The surface this nanobody covered was a largely hydrophobic patch on a putative bacterial response regulator, made up of strands near the start of the chain, a neighbouring helix and nearby loops. Both the structures and the effects on binding were model predictions, and experiments might tell a different story.

Target sequence: MHGPLLLDTVARRAQLNGEPLDLAAREWAVLEVLLARVEKIVSKEAIIQAVANWGEELTPNAIEVYVSRLRAKLEPAGVKIRTVRGFGYMLEEFKEKKAGR

Starting nanobody: QVQLQESGGGLVQAGGSLRLSCAKSGRSSSTNSMGWFRQAPGKEREFVAAINWSDGDTNYADSVKGRFTILRDKGMNTAYLQMNSLEPEDTAVYYCAAMQLPSSGYYRIIFWGQGTQVTVSS

Modelled complex:
Amino acid sequence: MHGPLLLDTVARRAQLNGEPLDLAAREWAVLEVLLARVEKIVSKEAIIQAVANWGEELTPNAIEVYVSRLRAKLEPAGVKIRTVRGFGYMLEEFKEKKAGR
Amino acid sequence: QVQLQESGGGLVQAGGSLRLSCAKSGRSSSTNSMGWFRQAPGKEREFVAAINWSDGDTNYADSVKGRFTILRDKGMNTAYLQMNSLEPEDTAVYYCAAMQLPSSGYYRIIFWGQGTQVTVSS
């Protein structure tokens, strides 16, 4: 009935399991894009289009780095970003992770 | 712009009841839910209850389940939190939130209210 991830878009702060989650600006932006489309595949290009500043050129490799960093921070709480090879990334619907982590 | 106005807070004896209201004014295309969070001194703001605006589906924190009920009145554009069997540990500032819940367990807060104090005396 409850979940681990809260994004406060007013304060631009996040919580994981009720504790502050430290996200860099790019990590926040990528996570917001994925969160808007839970269970939907989002291509690297779509992520770039959504998060790049005006005139900024982000590479697909940069998106891979941001997703890797997000995974490291989120996976311990059971929040999973799946790579769908050849297509992009998907934030999976939350399923409660077993205790002991 | 959206504005959230809470009311109904106050001082109550343990075992008592209070009903909080949150009136929403203004427009937002990105919110699909309203809910309540609370913050005790020195703690992070924690989830209490949420209701999906269109279908009325509800979620509760384990600590309040069975004691608190979230309700909505679509005509008044208002969410309510009925709090029964109040305990001293329920003492906190309660914040109304307008939010997007894209999935169970993911909370995207778009707007906060200003908060209303609830104090439960032993």

Numbering ran sequentially along each chain, with no antibody scheme. The binder's third hypervariable loop, CDR3, lay along a target strand, where Gly105, Tyr107 and Ile109 made backbone hydrogen bonds with the target's Leu5, Leu7 and Thr9. From the binder's framework, Phe37 touched target Leu6 and Trp112 met target Asp8 and Val10. Each round was compared with the baseline, the best design up to that point, and only mutations that improved on it were carried forward.

Round 1 combined Tyr107Val, Arg108Val and Ile109Arg in CDR3, and the variant was expected to be a far weaker binder. It could not be placed reliably on the target. Tyr107 and Ile109 had both rested against target Leu6, while Arg108 had formed a salt bridge with target Glu32. Shrinking the tyrosine or putting a charge beside Leu6 may have unsettled the strand pairing, but no single mutation could be blamed.

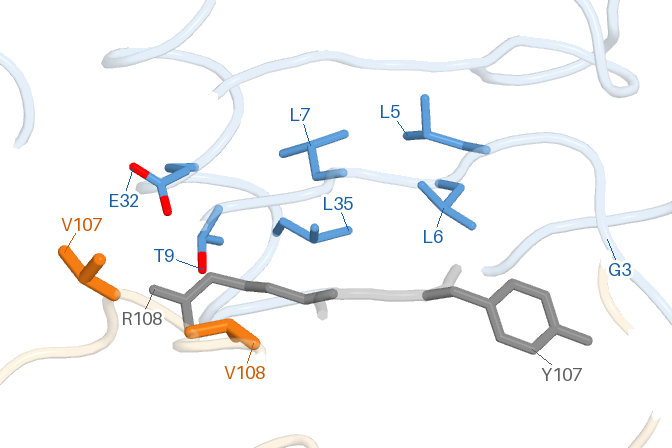
Tyr107Val and Arg108Val laid onto the earlier pose, with old side chains gray, new ones orange, and target residues including Leu6, Glu32 and Leu35 blue. Dashes in these pictures mark polar contacts in a single prediction; the text follows the consensus of the predictions, so the two can differ.

Round 2 tried Gly105Leu in CDR3, giving what was expected to be a weaker binder. The leucine reached the target's Leu35, Val79, Leu91 and Phe94, and binder Ser104 gained hydrogen bonds. However, the glycine's backbone bond to target Leu5 disappeared, and binder Pro102 lost touch with target Leu35 and Val38. The new contacts apparently did not pay for rearranging the loop.

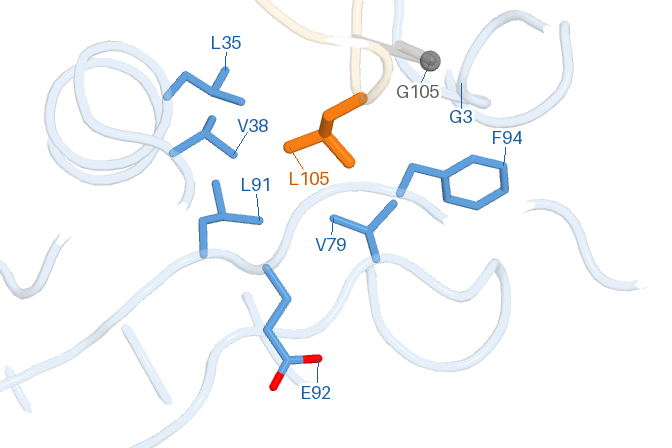
Gly105Leu with target Leu35, Val79, Leu91 and Phe94.

In round 3, Tyr106Arg was expected to make a far weaker binder. This CDR3 tyrosine had nestled among the target's Leu5, Leu35, Val38, Val79, Leu91 and Phe94, and hydrogen-bonded to the backbone of Glu92. With arginine, no dependable complex emerged, probably because a charged group is costly to bury in such an oily pocket.

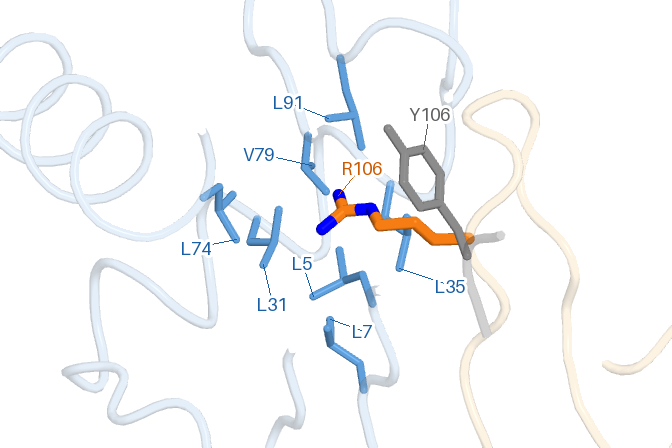
Tyr106Arg laid onto the earlier pose, with target Leu5, Leu35, Val79 and Leu91.

Round 4 made Arg108Leu in CDR3, and a stronger binder was expected. Leucine gave up the salt bridge to target Glu32, kept the contacts with Thr9 and Leu35, and added Leu7 and Ala36. Exposed salt bridges often contribute little because water competes for both charges, so covering nonpolar surface was plausibly the better trade. Leu108 entered the baseline.

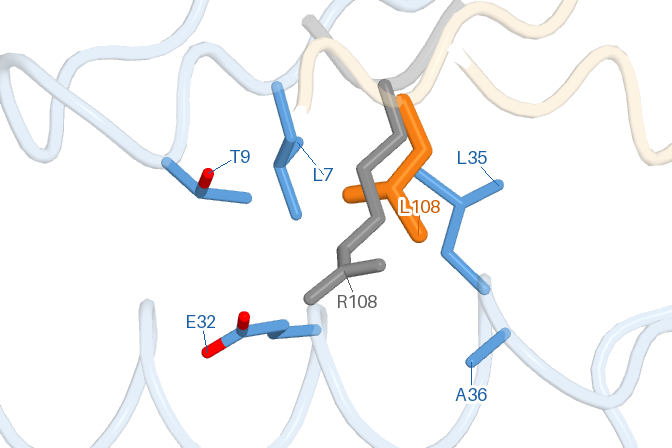
Arg108Leu with target Leu7, Thr9, Glu32, Leu35 and Ala36.

With Pro102Leu, in round 5, the nanobody was expected to be a far weaker binder. The CDR3 proline had leaned on target Leu35 and Val38, and the variant had no trustworthy placement. Leucine is also nonpolar, so the old contacts did not explain this; perhaps this version of the loop relied on proline's rigidity.

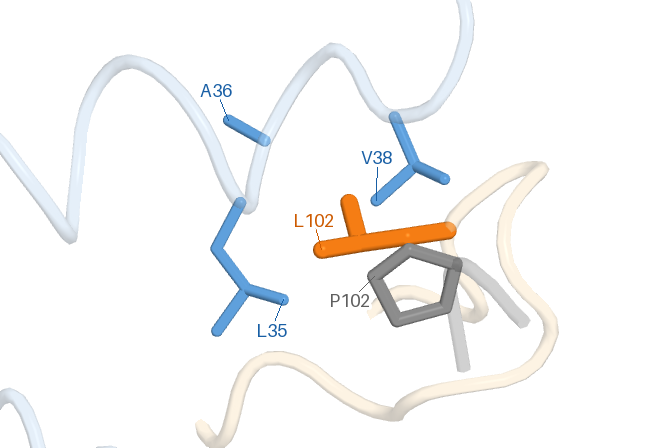
Pro102Leu laid onto the earlier pose, with target Leu35, Ala36 and Val38.

Round 6 introduced Ser104Pro in CDR3, which was expected to yield a stronger binder. Serine and proline alike only grazed target Met1 and Phe94, so their contacts offered no explanation. Proline restricts the backbone and may have favored the loop's bound shape. Pro104 was kept, and in this baseline its neighbour Ser103 lay against target Glu93 instead of Val38.

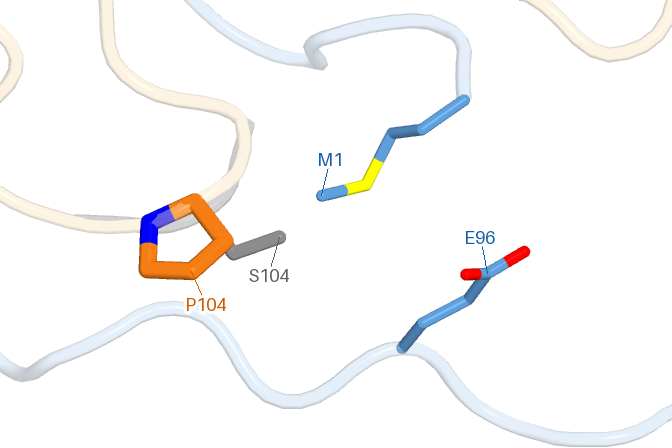
Ser104Pro with target Met1 and Glu96.

Ser103Gly, the CDR3 mutation of round 7, was expected to give an equally strong binder, more or less. Glycine lost the serine's contact with target Glu93, which seemingly mattered little in this pose. Serine stayed.

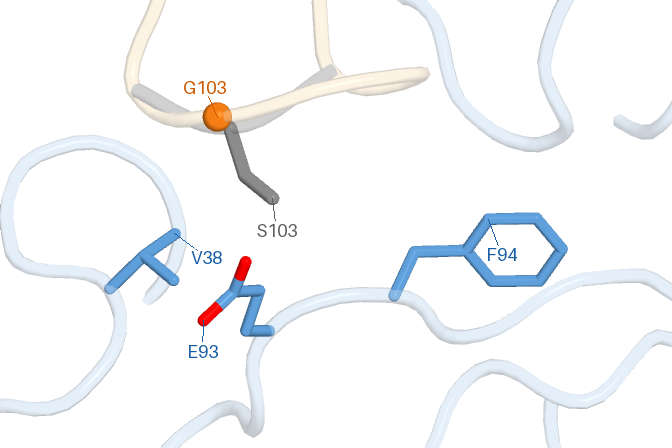
Ser103Gly with target Val38, Glu93 and Phe94.

Round 8 restored arginine with Leu108Arg, and the result was expected to be a weaker binder. The salt bridge to target Glu32 returned, but the contacts with target Leu7 and Ala36 went, and binder Tyr106 left target Pro4. This supported the reading of round 4, now with Pro104 present.

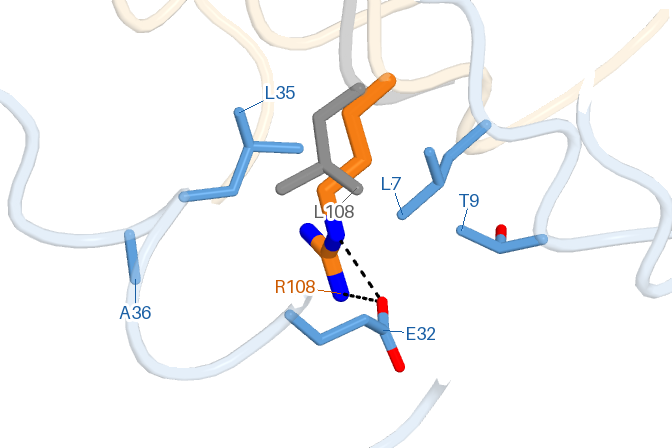
Leu108Arg with target Leu7, Glu32, Leu35 and Ala36.

In round 9, Leu108Thr was likewise expected to produce a weaker binder. Threonine only brushed the target's Leu7, Thr9 and Leu35 and did not reach Ala36. Being short and partly polar, it probably covered too little of the patch.

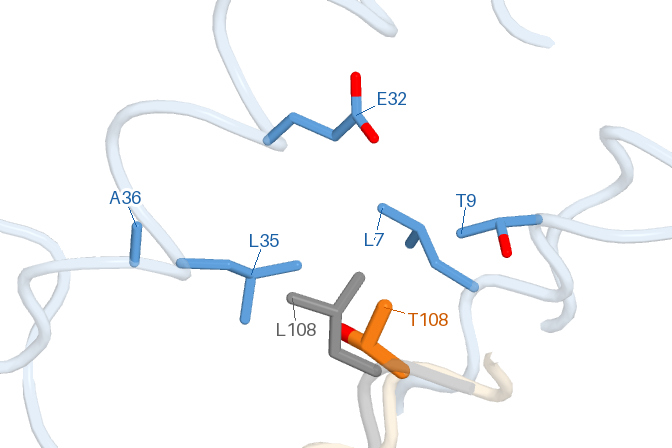
Leu108Thr with target Leu7, Thr9, Leu35 and Ala36.

Round 10 moved to CDR2 with Asp57Ser, and the variant was expected to be neither a stronger nor a weaker binder. Neither residue made lasting contact with the target, consistent with the lost charge having little effect.

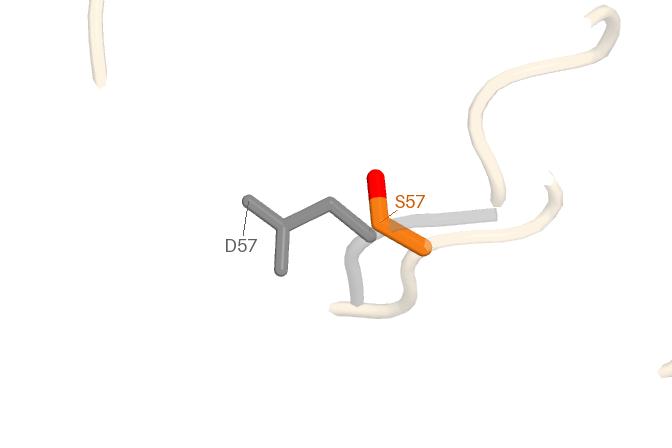
Asp57Ser, with no target residue close enough to draw.

Round 11 brought together Ser103Asp, Tyr107Asn and Phe111Ala in CDR3, and a far weaker binder was expected. The complex became too uncertain to read. Aspartate put a negative charge where serine had touched target Glu93, asparagine removed the ring against target Leu6, and alanine replaced a ring that had skimmed target Val10. Any of these could have contributed.

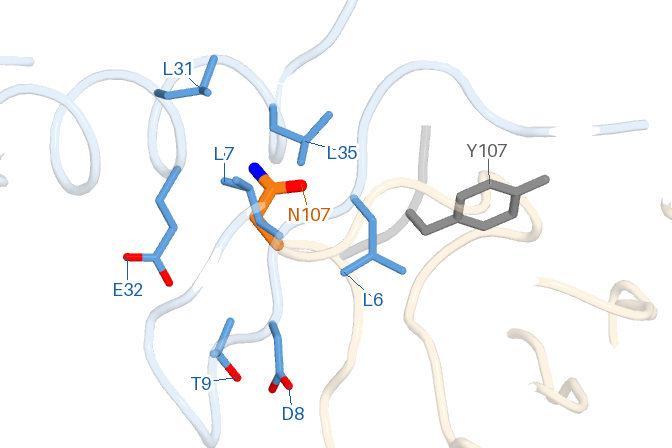
Tyr107Asn laid onto the earlier pose, with target Leu6, Leu7 and Asp8.

Leu108Met, in round 12, was expected to give about as strong a binder as the baseline. Methionine held on to target Leu35 and Ala36, though not Leu7 and Thr9. With the arginine and threonine results, this suggested that position 108 suited a fairly long, uncharged, hydrophobic side chain. Leucine remained.

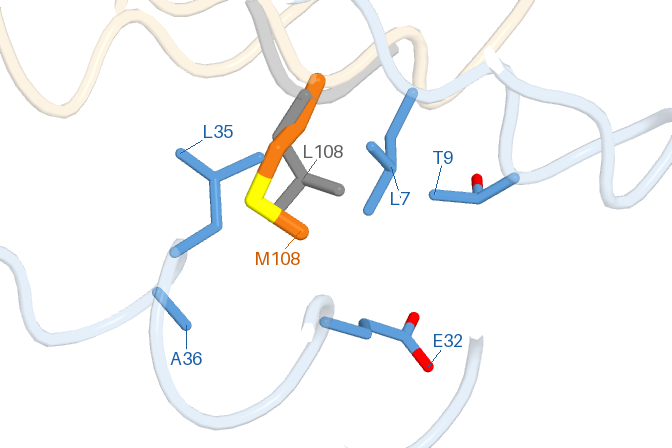
Leu108Met with target Leu7, Thr9, Leu35 and Ala36.

Round 13 combined Ser103Lys, Tyr106Val and Ile109Met in CDR3, for what was expected to be a far weaker binder. No reliable binding arrangement was found. Valine could hardly fill the tyrosine's pocket or reproduce its hydrogen bond to target Glu92, making it a likely cause. Yet lysine near target Glu93 and methionine beside target Leu6 arrived with it, so the effects could not be separated.

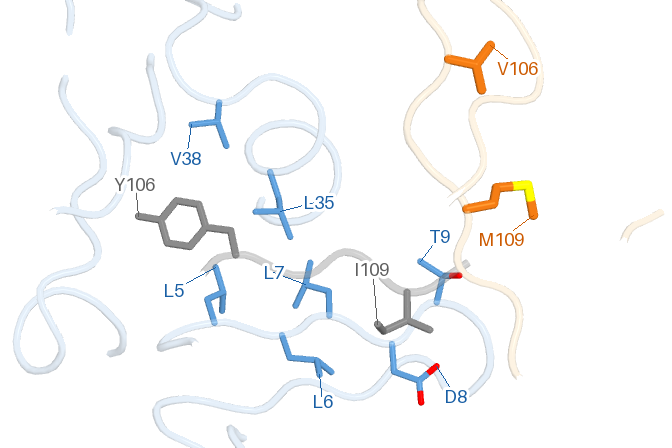
Tyr106Val and Ile109Met laid onto the earlier pose, with target Leu5, Leu6, Leu35 and Val38.

Round 14 tested Asn59Arg in CDR2, which was expected to leave the binder about as strong as before. Like the asparagine, the longer, charged arginine found no stable partner on the target.

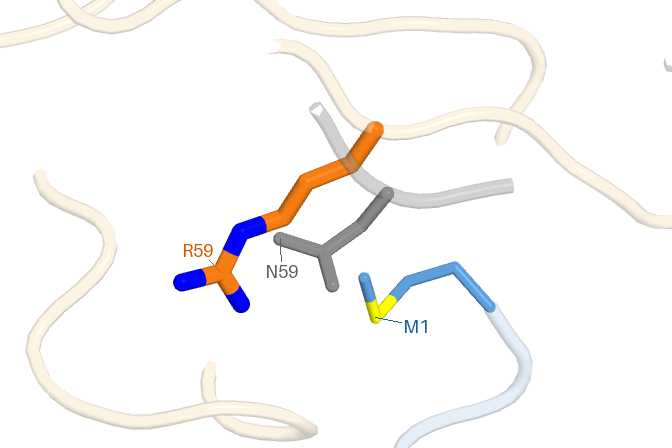
Asn59Arg with target Met1.

In round 15, the CDR3 mutations Pro102His, Ser103Gly and Gly105Leu were together expected to make a weaker binder. Histidine hydrogen-bonded to the backbone of target Leu35 and touched Val38, while Gly103 only grazed target Glu93. Leu105 lay against the target's His2, Gly3, Pro4, Phe94 and Glu96, without the backbone bond to Leu5. That loss echoed round 2, although it was not isolated here.

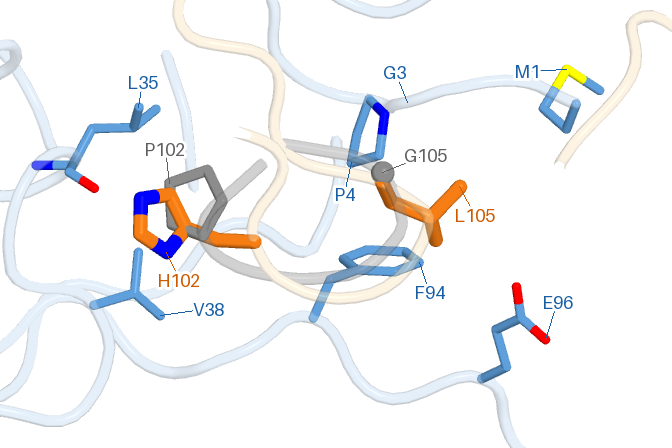
Pro102His and Gly105Leu with target Gly3, Pro4, Leu35, Val38 and Phe94.

Round 16 made Met99Leu, Pro102Leu and Ile110Leu in CDR3, and the variant was expected to be a stronger binder. Position 99 still had no steady partner, position 110 still skimmed target Thr9 and Val10, and Leu102 touched target Leu35 but not Val38. The whole pose shifted: framework Phe47 settled against target Pro4 and Leu6, and Ser103 returned to target Val38. Meanwhile Tyr106 left target Pro4, and Leu108 left target Leu35 and Ala36.

All three mutations entered the baseline, and none could be credited alone. The contrast with round 5 suggested that the effect of Leu102 depended on the rest of the loop, which now included Leu99, Pro104 and Leu110.

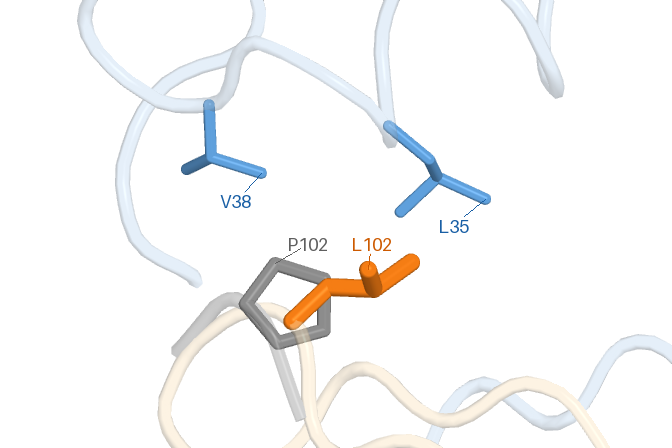
Pro102Leu with target Leu35 and Val38.

After Ser28Asn in round 17, the nanobody was expected to be a similarly strong binder. This CDR1 position engaged the target with neither polar side chain.

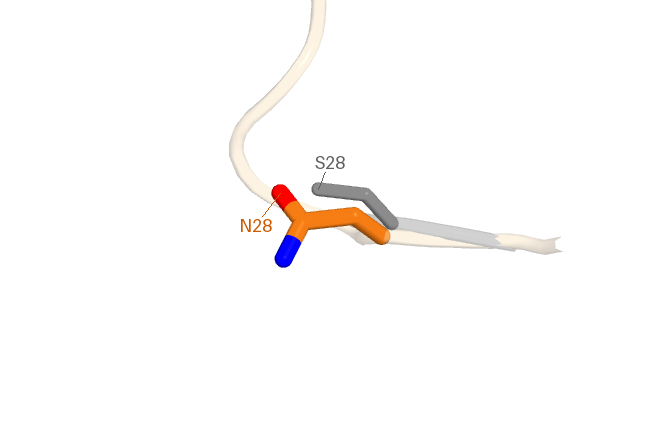
Ser28Asn, with no target residue near enough to show.

Round 18 tried Thr31Val, also in CDR1, and the binder was expected to be no stronger and no weaker. Exchanging a hydroxyl for a methyl group created no contact where there had been none.

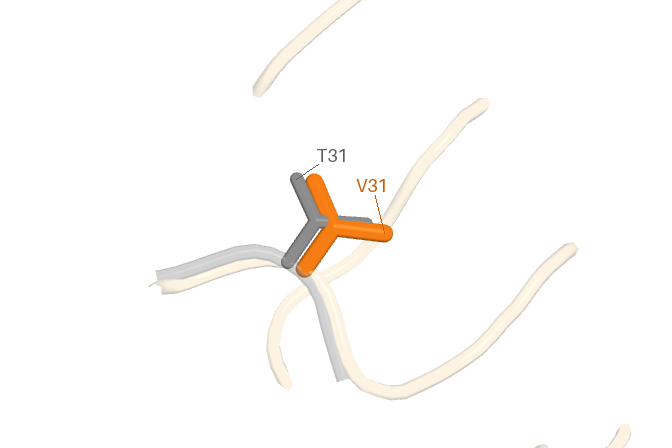
Thr31Val, with no target residue within drawing range.

Round 19 repeated Ser103Gly, and this time a far weaker binder was expected. The serine's contact with target Val38 vanished, Phe47 came away from target Pro4 and Leu6, and Tyr107 left Pro4. New contacts from binder Asn59 to target Met1 and His2 did not compensate. Serine probably helped hold the shifted pose, which would explain why a mutation tolerated in round 7 was now costly.

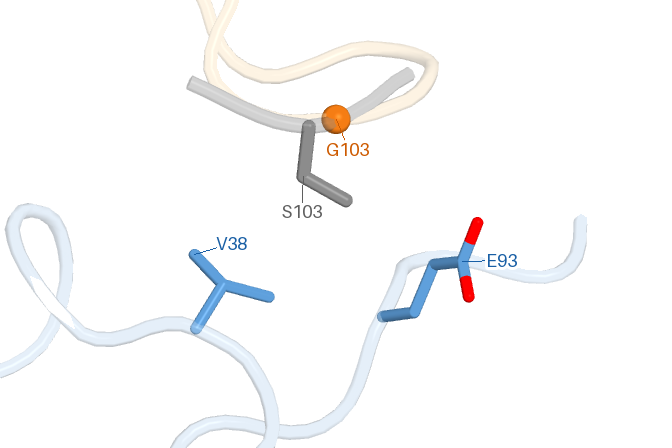
Ser103Gly with target Val38 and Glu93.

The best design overall came from round 16 and carried Met99Leu, Pro102Leu, Ser104Pro, Arg108Leu and Ile110Leu. It was expected to be a far stronger binder than the starting nanobody, and its interface was predicted with confidence.

Final nanobody: QVQLQESGGGLVQAGGSLRLSCAKSGRSSSTNSMGWFRQAPGKEREFVAAINWSDGDTNYADSVKGRFTILRDKGMNTAYLQMNSLEPEDTAVYYCAALQLLSPGYYLILFWGQGTQVTVSS

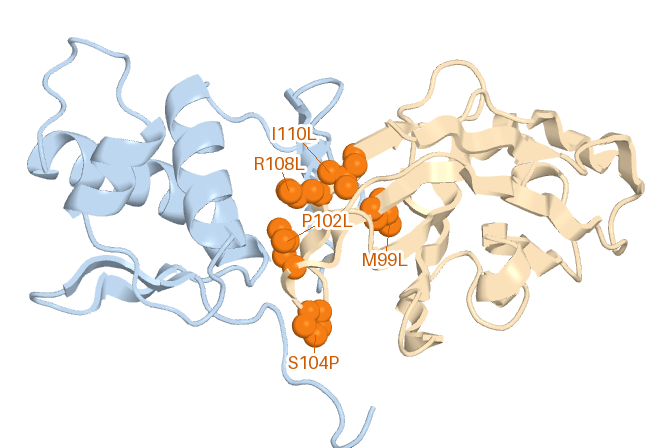
The whole final complex, with the target pale blue, the binder pale orange and the side chains that differ from the start as orange spheres.

For this target, the predictions favored a CDR3 that paired its backbone with the target's Leu5, Leu7 and Thr9, using glycine at 105 and keeping Tyr107 and Ile109 against target Leu6. They favored tyrosine at 106 in the hydrophobic pocket, leucine or methionine at 108, and proline at 104. Leu102 suited the loop only in company with other mutations, and Ser103 mattered once the pose had shifted. Framework Phe37, Phe47 and Trp112 supplied aromatic support, with Glu44 and Arg45 reaching target Pro20 and Gln15, while the CDR1 and CDR2 mutations made little difference.

The choices to avoid, on these predictions, were a charge in the pocket at 106, a bulky residue at 105, arginine or threonine at 108, glycine at 103 in the final pose, and replacing several strand-pairing residues at once.